User: The target is a dehydrogenase from Nematocera: MDKWIGKVALVTGASSGIGQDAALALANAGMVVVGIARRVELIEDLGTKVTGCGKIYARRCDVANEDAILQTFGWIRKELGGVDVLVSNAGVFLCNFVTQSTTSDFRDTFDVNVVATCICIREAVKDMKERGGPGYIFIINSILGKRIPDVSVPMFGAYPASKFALTGLAEVVRKELIYFQLPVRLTSIHPGMVQTDMIKVFDSSLAQRLPKLKVGDITSNILHCLTSPLDVQIDDITVMPSMVPSAQ

The starting minibinder is: MSLEEEFKEELEKNKDDPEKALEVVEGAVSAAASFEFSSDAYEAVENMDFSDELKAALQQKVMKVFAKMFT

Here is the predicted structure of the unmutated complex.
């Protein structure tokens, strides 16, 4: 991480989950993090939890709104000199059946998951080019961007289609980075389901022993990629819970 | 007893307290953190002897918790 100390990271969807943990981990590792989300106050609270030599700036941004994204990048350019690392994590999952969903659900899904990611990559690459690199782009994808499990109730909606689109996007952008000879790497991260806290009303020893992903299992891979040699391109990382019980 | 059987049993105990029944769904779905259990929980609620209003609320909760584990 030494080469990233004082470098600027933009984390989208930073108010909860993987984005929140990534923002904290990057700041603790010495980066200047800009966390964006619709509910900015959750990111402000996170900034008080930084224990390392970096920090977190919180900014309100609805990534479905291009002007809001452009204003965020404008502020970063003016105040911090631009973005060196992008963690594109903002996403929505409108759980339903495609055959029963509204058109607005489809538009909202693709506007946040795909279009916003395209816009953030475009603006981040402009910054990385201007700053001379090195740069890094992380697309927080999903296992649902690679395959769809066979389940009895397929309540996925349009979310997997949007994540498969990001898998294609990642490949195209990597080819562009090579073509334009930019010192920028891109990794697509494909998590499985990440556990939330269990509620006391359902306290099950069987459930407690099931193998599970935590947000740290995903963010450790972001840190691994950032510490890798500059001439090593890690294209994608898939992270799933092991089917082998971890404890008795 | 299977995890699905524990889930059904705990839901039945709380069928007259919708707020607690919703907590059972949230706890079970988040604790299992799996495609298969989330799908099975949705189907189990459909087949239980609950009011249509309670079924709809519990199934919506299954979907919300399921989606949350990807965002």
């Amino acid at each position: 991480m030494d080469k990233w100390i004082g470098k600027v990271a933009l984390v989208t969807g930073a108010s909860s989950g993987i984005g929140q943990d990534a923002a904290l981990a990057l700041a603790n590792a010495g980066m200047v993090v800009v966390g964006i989300a619709r509910r900015v106050e959750l990111i402000e609270d996170l900034g008080t939890k930084v224990t390392g030599c970096g920090k977190i700036y919180a900014r309100r941004c609805d990534v479905a709104n291009e002007d809001a994204i452009l204003q965020t990048f404008g502020w970063i350019r003016k105040e911090l000199g631009g973005v060196d690392v992008l963690v594109s994590n903002a996403g929505v999952f409108l759980c339903n059946f495609v055959t029963q969903s509204t058109t607005s659900d489809f538009r909202d899904t693709f506007d946040v998951n795909v279009v916003a990611t395209c816009i953030c990559i475009r603006e981040a690459v402009k910054d990385m080019k201007e700053r001379g690199g090195p740069g890094y782009i992380f697309i927080i994808n999903s296992i649902l961007g690679k395959r769809i499990p066979d389940v009895s109730v397929p309540m996925f909606g349009a979310y997997p289609a949007s994540k498969f689109a990001l898998t294609g996007l990642a490949e195209v952008v990597r080819k562009e980075l090579i073509y334009f000879q930019l010192p920028v790497r891109l990794t697509s991260i494909h998590p499985g389901m990440v556990q939330t806290d269990m509620i006391k009303v359902f306290d099950s020893s069987l459930a407690q022993r099931l193998p599970k992903l935590k947000v740290g299992d995903i963010t450790s891979n972001i840190l691994h990629c950032l510490t890798s040699p500059l001439d090593v391109q890690i294209d994608d990382i898939t992270v799933m819970p092991s089917m082998v019980p971890s404890a008795q | 007893m299977s995890l699905e059987e524990e889930f059904k049993e705990e839901l039945e105990k709380n069928k007259d307290d919708p707020e607690k029944a919703l907590e059972v769904v949230e706890g079970a779905v988040s604790a299992a953190a799996s495609f298969e259990f989330s799908s099975d929980a949705y189907e189990a609620v459909e087949n239980m002897d609950f009011s249509d209003e309670l079924k709809a609320a519990l199934q919506q909760k299954v979907m919300k918790v399921f989606a949350k584990m990807f965002t």

Expert: Every structure and outcome here is a computed prediction, with no binding measurements behind it.

User: In the binder, Glu23 touches target Val201, Ala28 touches Phe202, and Phe66 nestles among Phe93, Cys95, Met155, Phe156 and Met193. Would p.Glu23Gly + p.Ala28Ser + p.Phe66Arg make a stronger or weaker candidate?

Expert: Far weaker, the prediction suggests, with no reliable placement on the target. Arg66 would put charge into a greasy pocket, though Gly23 could also destabilize its helix. The starting design remains the incumbent.

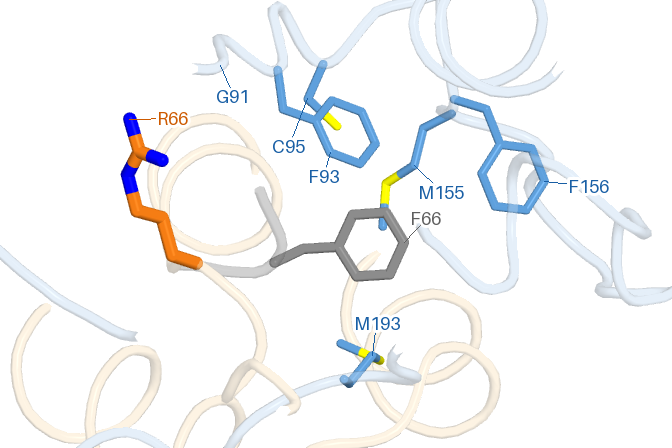
p.Phe66Arg overlaid on the earlier pose near target Phe93, Met155 and Phe156, with old side chains gray, new ones orange and target residues blue. Each close-up shows one of several predicted models, with close polar atoms joined by dashes; some don't hold up in repeat predictions, and the text doesn't count them.

User: Binder Glu6 touches target Phe202 and hydrogen-bonds to Ser204, Ala33 meets Gln195, and Ser38 grazes Met155 and Met193. Does p.Glu6Lys + p.Ala33Tyr + p.Ser38His tighten or loosen binding?

Expert: It loosens predicted binding, so the incumbent stays. Tyr33 hydrogen-bonds to the backbone of target Met193 and Leu213, but Lys6 drops the Ser204 bond and His38 finds no steady partner. Binder Leu3, Phe7 and Glu23 also lose contacts, perhaps outweighing the gains.

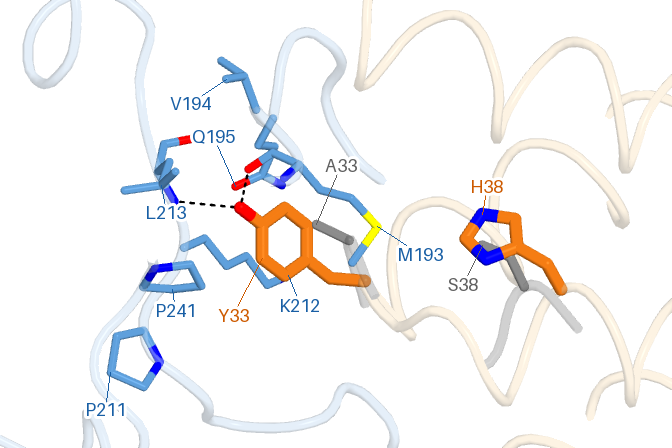
p.Ala33Tyr and p.Ser38His near target Met193, Gln195 and Leu213.

User: Binder Met69 rests against target Met193 and Val194, with a backbone-to-backbone hydrogen bond to Val194. Is p.Met69Gly stronger or weaker than the incumbent?

Expert: Stronger, as modelled, and it becomes the incumbent. The backbone bond survives, and binder Phe70 gains target Gly192, although Phe35 loses Met193. Removing the side chain may let the helix end settle more comfortably.

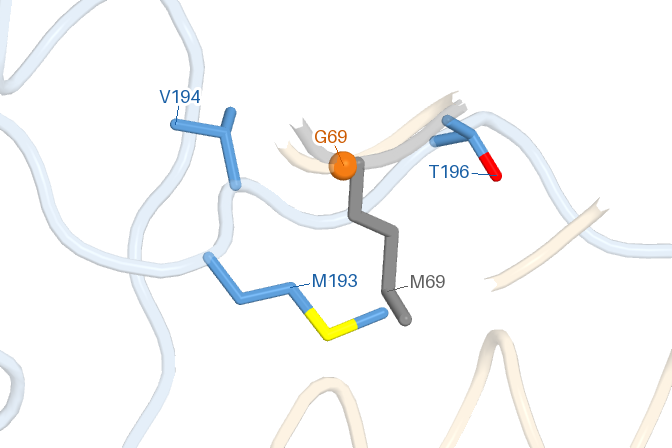
p.Met69Gly beside target Met193, Val194 and Thr196.

User: Binder Val24 and Gly27 skim the target around Phe202, while Ser30 touches Met198 and hydrogen-bonds to Gln195 and Thr196. Predict the consequence of p.Val24Ile + p.Gly27Arg + p.Ser30Leu.

Expert: Probably much weaker engagement, so it is discarded. Neither Ile24 nor Arg27 holds a contact, and Leu30 keeps only its backbone bond to target Gln195. Added bulk and the lost serine hydroxyl may unseat the binder's second helix.

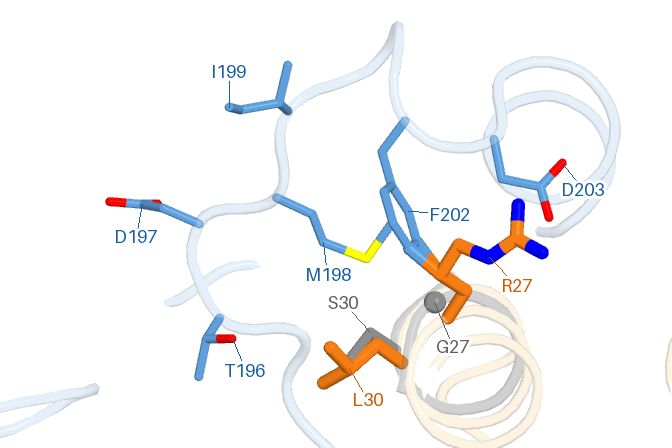
p.Ser30Leu and p.Gly27Arg facing target Thr196, Met198 and Phe202.

User: Binder Glu23 contacts target Val201, Asp40 brushes Ser152, and Ala67 lies against Phe93. How would p.Glu23Phe + p.Asp40His + p.Ala67Leu change the interaction?

Expert: It is predicted to weaken it sharply, leaving no dependable arrangement, and the incumbent stands. Leu67 might crowd target Phe93, but its effect cannot be separated from the others.

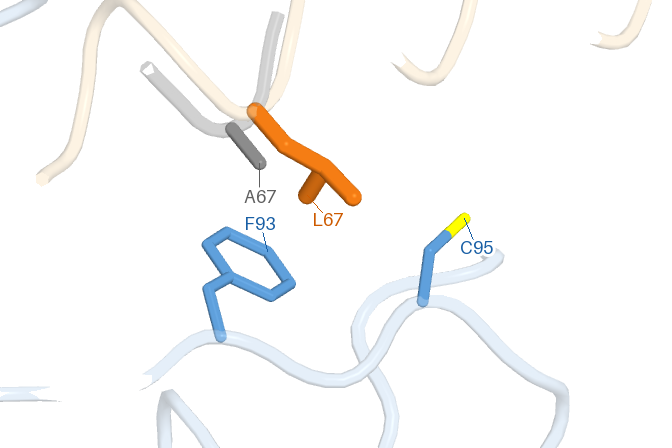
p.Ala67Leu near target Phe93 and Cys95.

User: Binder Glu10 touches target Phe202, Phe66 fills the pocket between Phe93 and Met155, and Ala67 adjoins Phe93. Does p.Glu10Ala + p.Phe66Glu + p.Ala67Ile make the binder less effective?

Expert: Yes, far less effective in the prediction, and it is set aside. Its position is unresolved. Burying Glu66 among hydrophobic side chains is a plausible cause, since a carboxylate is costly to strip of water.

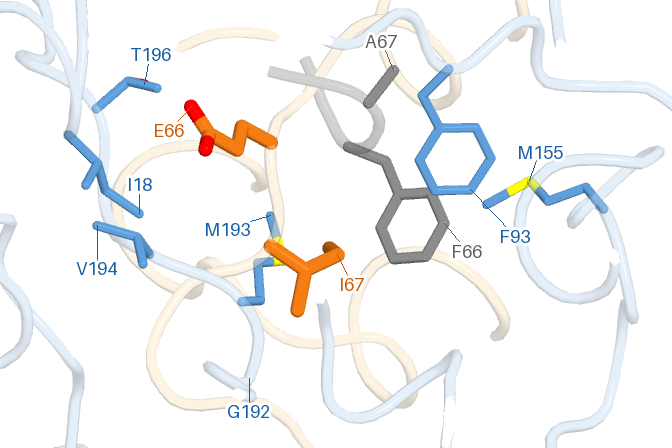
p.Phe66Glu and p.Ala67Ile overlaid on the earlier pose near target Phe93, Met155 and Met193.

User: Binder Leu3 touches target Phe202 and Ala207, Ala28 touches Phe202, and Ser30 bonds to Gln195 and Thr196. Would p.Leu3Phe + p.Ala28Val + p.Ser30Val be a stronger or weaker candidate?

Expert: Much weaker, it seems from the modelling, so nothing carries forward. Phe3 shifts to target Leu206, Ala207 and Leu210, Val28 keeps Phe202, and Val30 loses the Thr196 bond. Both valines are also poorer helix formers than the residues they replace, which may contribute.

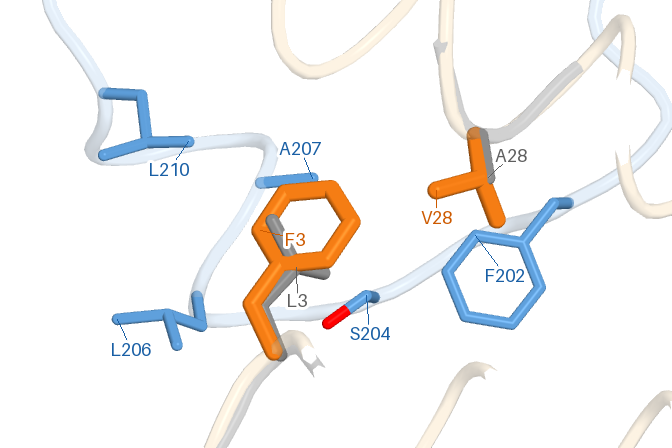
p.Leu3Phe and p.Ala28Val near target Phe202, Leu206 and Leu210.

User: Binder Leu3 and Ala28 both meet target Phe202, and Phe66 occupies its hydrophobic pocket. With p.Leu3Phe + p.Ala28Pro + p.Phe66Lys, is binding tightened or loosened?

Expert: Greatly loosened, by the look of the prediction, with no trustworthy binding mode. The incumbent holds. Proline can disrupt a helix, and Lys66 again brings charge to the pocket; either could suffice.

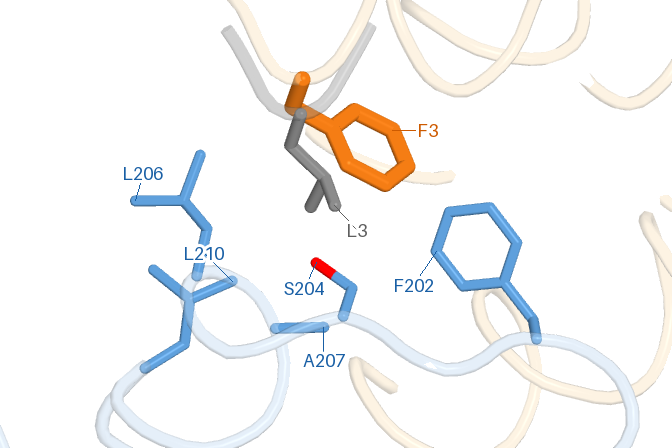
p.Leu3Phe overlaid on the earlier pose near target Phe202, Leu206 and Ala207.

User: Binder Ser2 grazes target Leu206, Phe35 contacts Ile143, Leu144, Pro149 and Phe156, and Met63 touches Cys95. Is p.Ser2Thr + p.Phe35Ile + p.Met63Lys a stronger or weaker binder?

Expert: Stronger, by prediction, making it the new incumbent. Lys63 keeps target Cys95 and adds a hydrogen bond to its backbone. Ile35 retains only Pro149 and Phe156, while Thr2 remains peripheral. The new bond may help, but no mutation is tested alone.

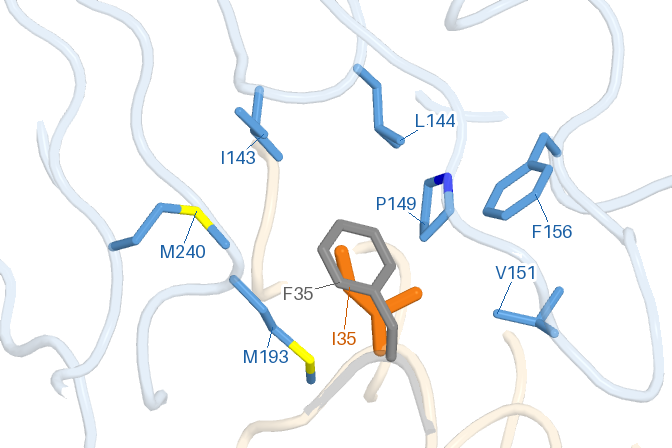
p.Phe35Ile near target Leu144, Pro149 and Phe156.

User: Binder Phe7 now skims target Phe202, Ser30 hydrogen-bonds to Gln195 and Asp197, and Glu36 brushes Pro149 and Val151. What follows from p.Phe7Ser + p.Ser30Gln + p.Glu36Ala?

Expert: Probably far weaker engagement, with no credible docking, so it is dropped. Gln30 may be too long for serine's spot, and losing Phe7 could loosen the binder's own fold.

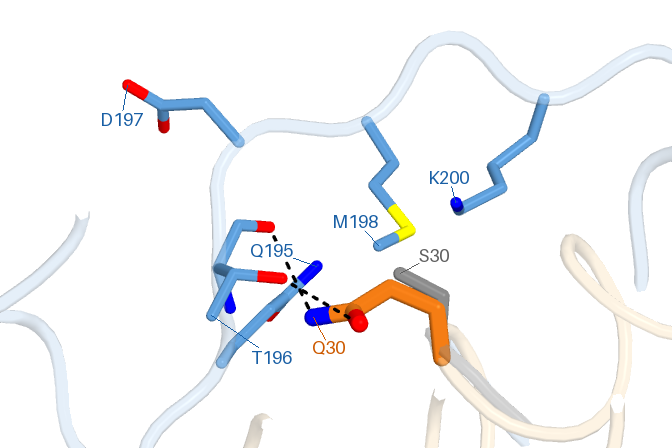
p.Ser30Gln beside target Gln195, Thr196 and Asp197.

User: Binder Glu6 touches target Phe202 and bonds to Ser204, Ala32 grazes Leu210 and Lys212, and Ser34 grazes Met193. How would p.Glu6His + p.Ala32Leu + p.Ser34Ile change things?

Expert: It would greatly weaken the predicted interaction, and the incumbent stays. The complex is too uncertain to read contacts from. Losing the Ser204 bond or crowding the binder's loop could be responsible.

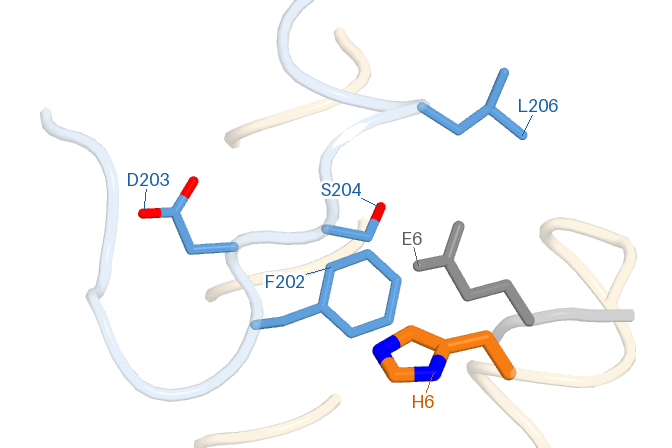
p.Glu6His near target Phe202, Ser204 and Leu206.

User: Binder Ala28 meets target Phe202, Ser38 skims Met155 and Met193, and Phe70 contacts Phe93, Leu144, Tyr159, Gly192 and Met193. Does p.Ala28Leu + p.Ser38Ala + p.Phe70Met make it less effective?

Expert: No, it is predicted to be more effective and takes over as incumbent. Leu28 stays against target Phe202, and Ala38 only brushes Met155. Met70 keeps Phe93, Leu144, Met193 and its backbone bond to Tyr159, while binder Thr71 gains Gly91 and Tyr159. A larger hydrophobe at 28 and a flexible one at 70 may fit better, though the credit cannot be divided.

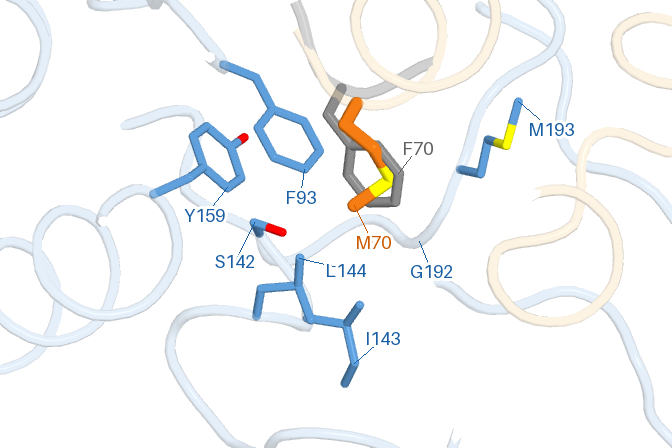
p.Phe70Met among target Phe93, Leu144, Tyr159 and Met193.

User: Binder Glu23 now lacks a steady partner, Ser39 touches target Val151 and bonds to the backbone of Ser152 and Val153, and Glu43 touches those last two. Would p.Glu23Gln + p.Ser39Lys + p.Glu43Lys be stronger or weaker?

Expert: Far weaker, it seems, with no convincing predicted complex, so it is not kept. Lysine probably cannot reproduce Ser39's short-range bonds to the target loop, though the other mutations may contribute.

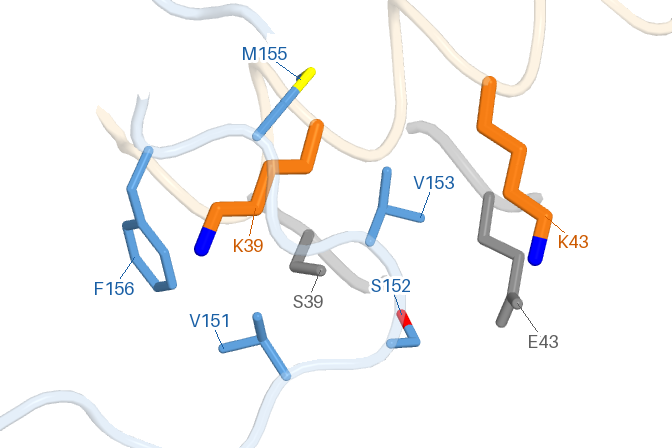
p.Ser39Lys and p.Glu43Lys facing target Val151, Ser152 and Val153.

User: Binder Met70 sits among target Phe93, Leu144 and Met193. Does p.Met70Arg tighten or loosen binding?

Expert: It severely loosens predicted binding, leaving no settled position, and the incumbent remains. This mutation comes alone, so the blame is clear. The pocket accepts phenylalanine and methionine but apparently not arginine's charge.

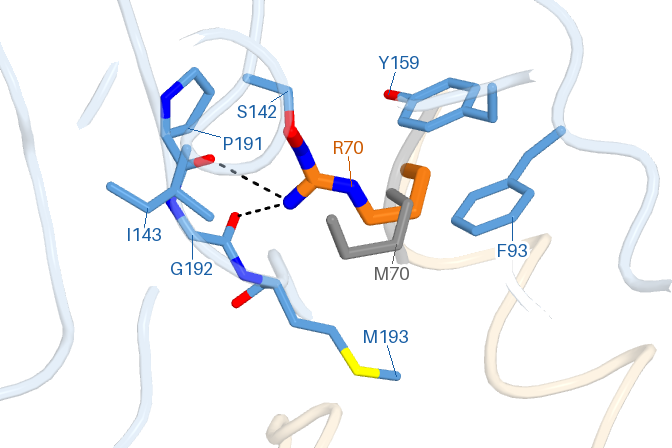
p.Met70Arg near target Phe93, Tyr159 and Met193.

User: Binder Leu3 touches target Ala207, Ile35 touches Phe156, and Ala67 touches Phe93. Is p.Leu3Asp + p.Ile35Met + p.Ala67Arg stronger or weaker than the incumbent?

Expert: Much weaker, as computed, and it is discarded. Asp3 moves to target Leu206, Met35 trades Phe156 for Leu144 and Pro149, and Arg67 adds Cys95. Binder Glu6 gains a salt bridge to Arg209, while Ser30 loses its Gln195 bond. These contacts do not clearly explain the drop, though charges against hydrophobic surfaces may cost.

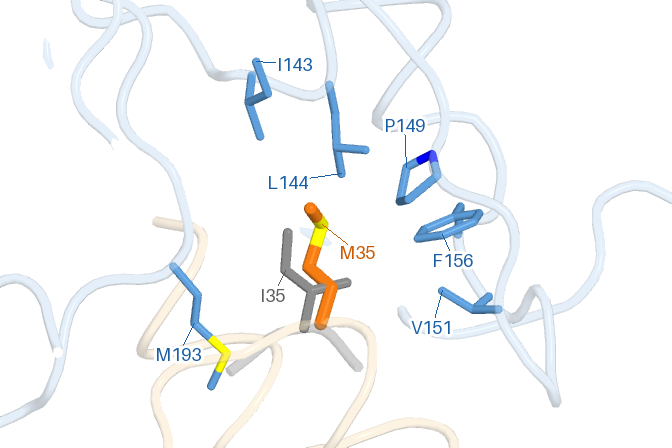
p.Ile35Met near target Leu144, Pro149 and Phe156.

User: Which design is best overall, and what does this target want?

Expert: The best carries p.Ser2Thr + p.Ala28Leu + p.Phe35Ile + p.Ser38Ala + p.Met63Lys + p.Met69Gly + p.Phe70Met. It is predicted to bind far better than the start, through a confidently modelled interface: MTLEEEFKEELEKNKDDPEKALEVVEGLVSAAASIEFASDAYEAVENMDFSDELKAALQQKVKKVFAKGMT

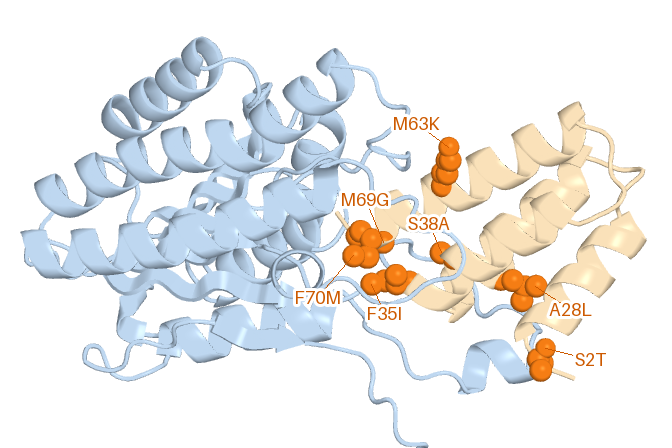
The final complex, with the target pale blue, the binder pale orange and changed side chains as orange spheres.

The predictions favor hydrophobic side chains at binder positions 66 and 70, flanking target Phe93 and Met193, and glycine at 69, whose backbone bonds to Val194. Hydrophobic Leu28, Ile35 and Tyr42 cover target Phe202, Phe156 and Met155, respectively. Polar contacts complete the interface: binder Glu6 to target Ser204, Ser30 to Gln195, Ser39 to the Ser152–Val153 backbone, Lys63 to Cys95, and Lys68 to Asp197.

They disfavor arginine at binder position 70 most directly. Charge at 66 and larger residues at 30, 39 or 67 also look worth avoiding, although those appear only in combined mutants.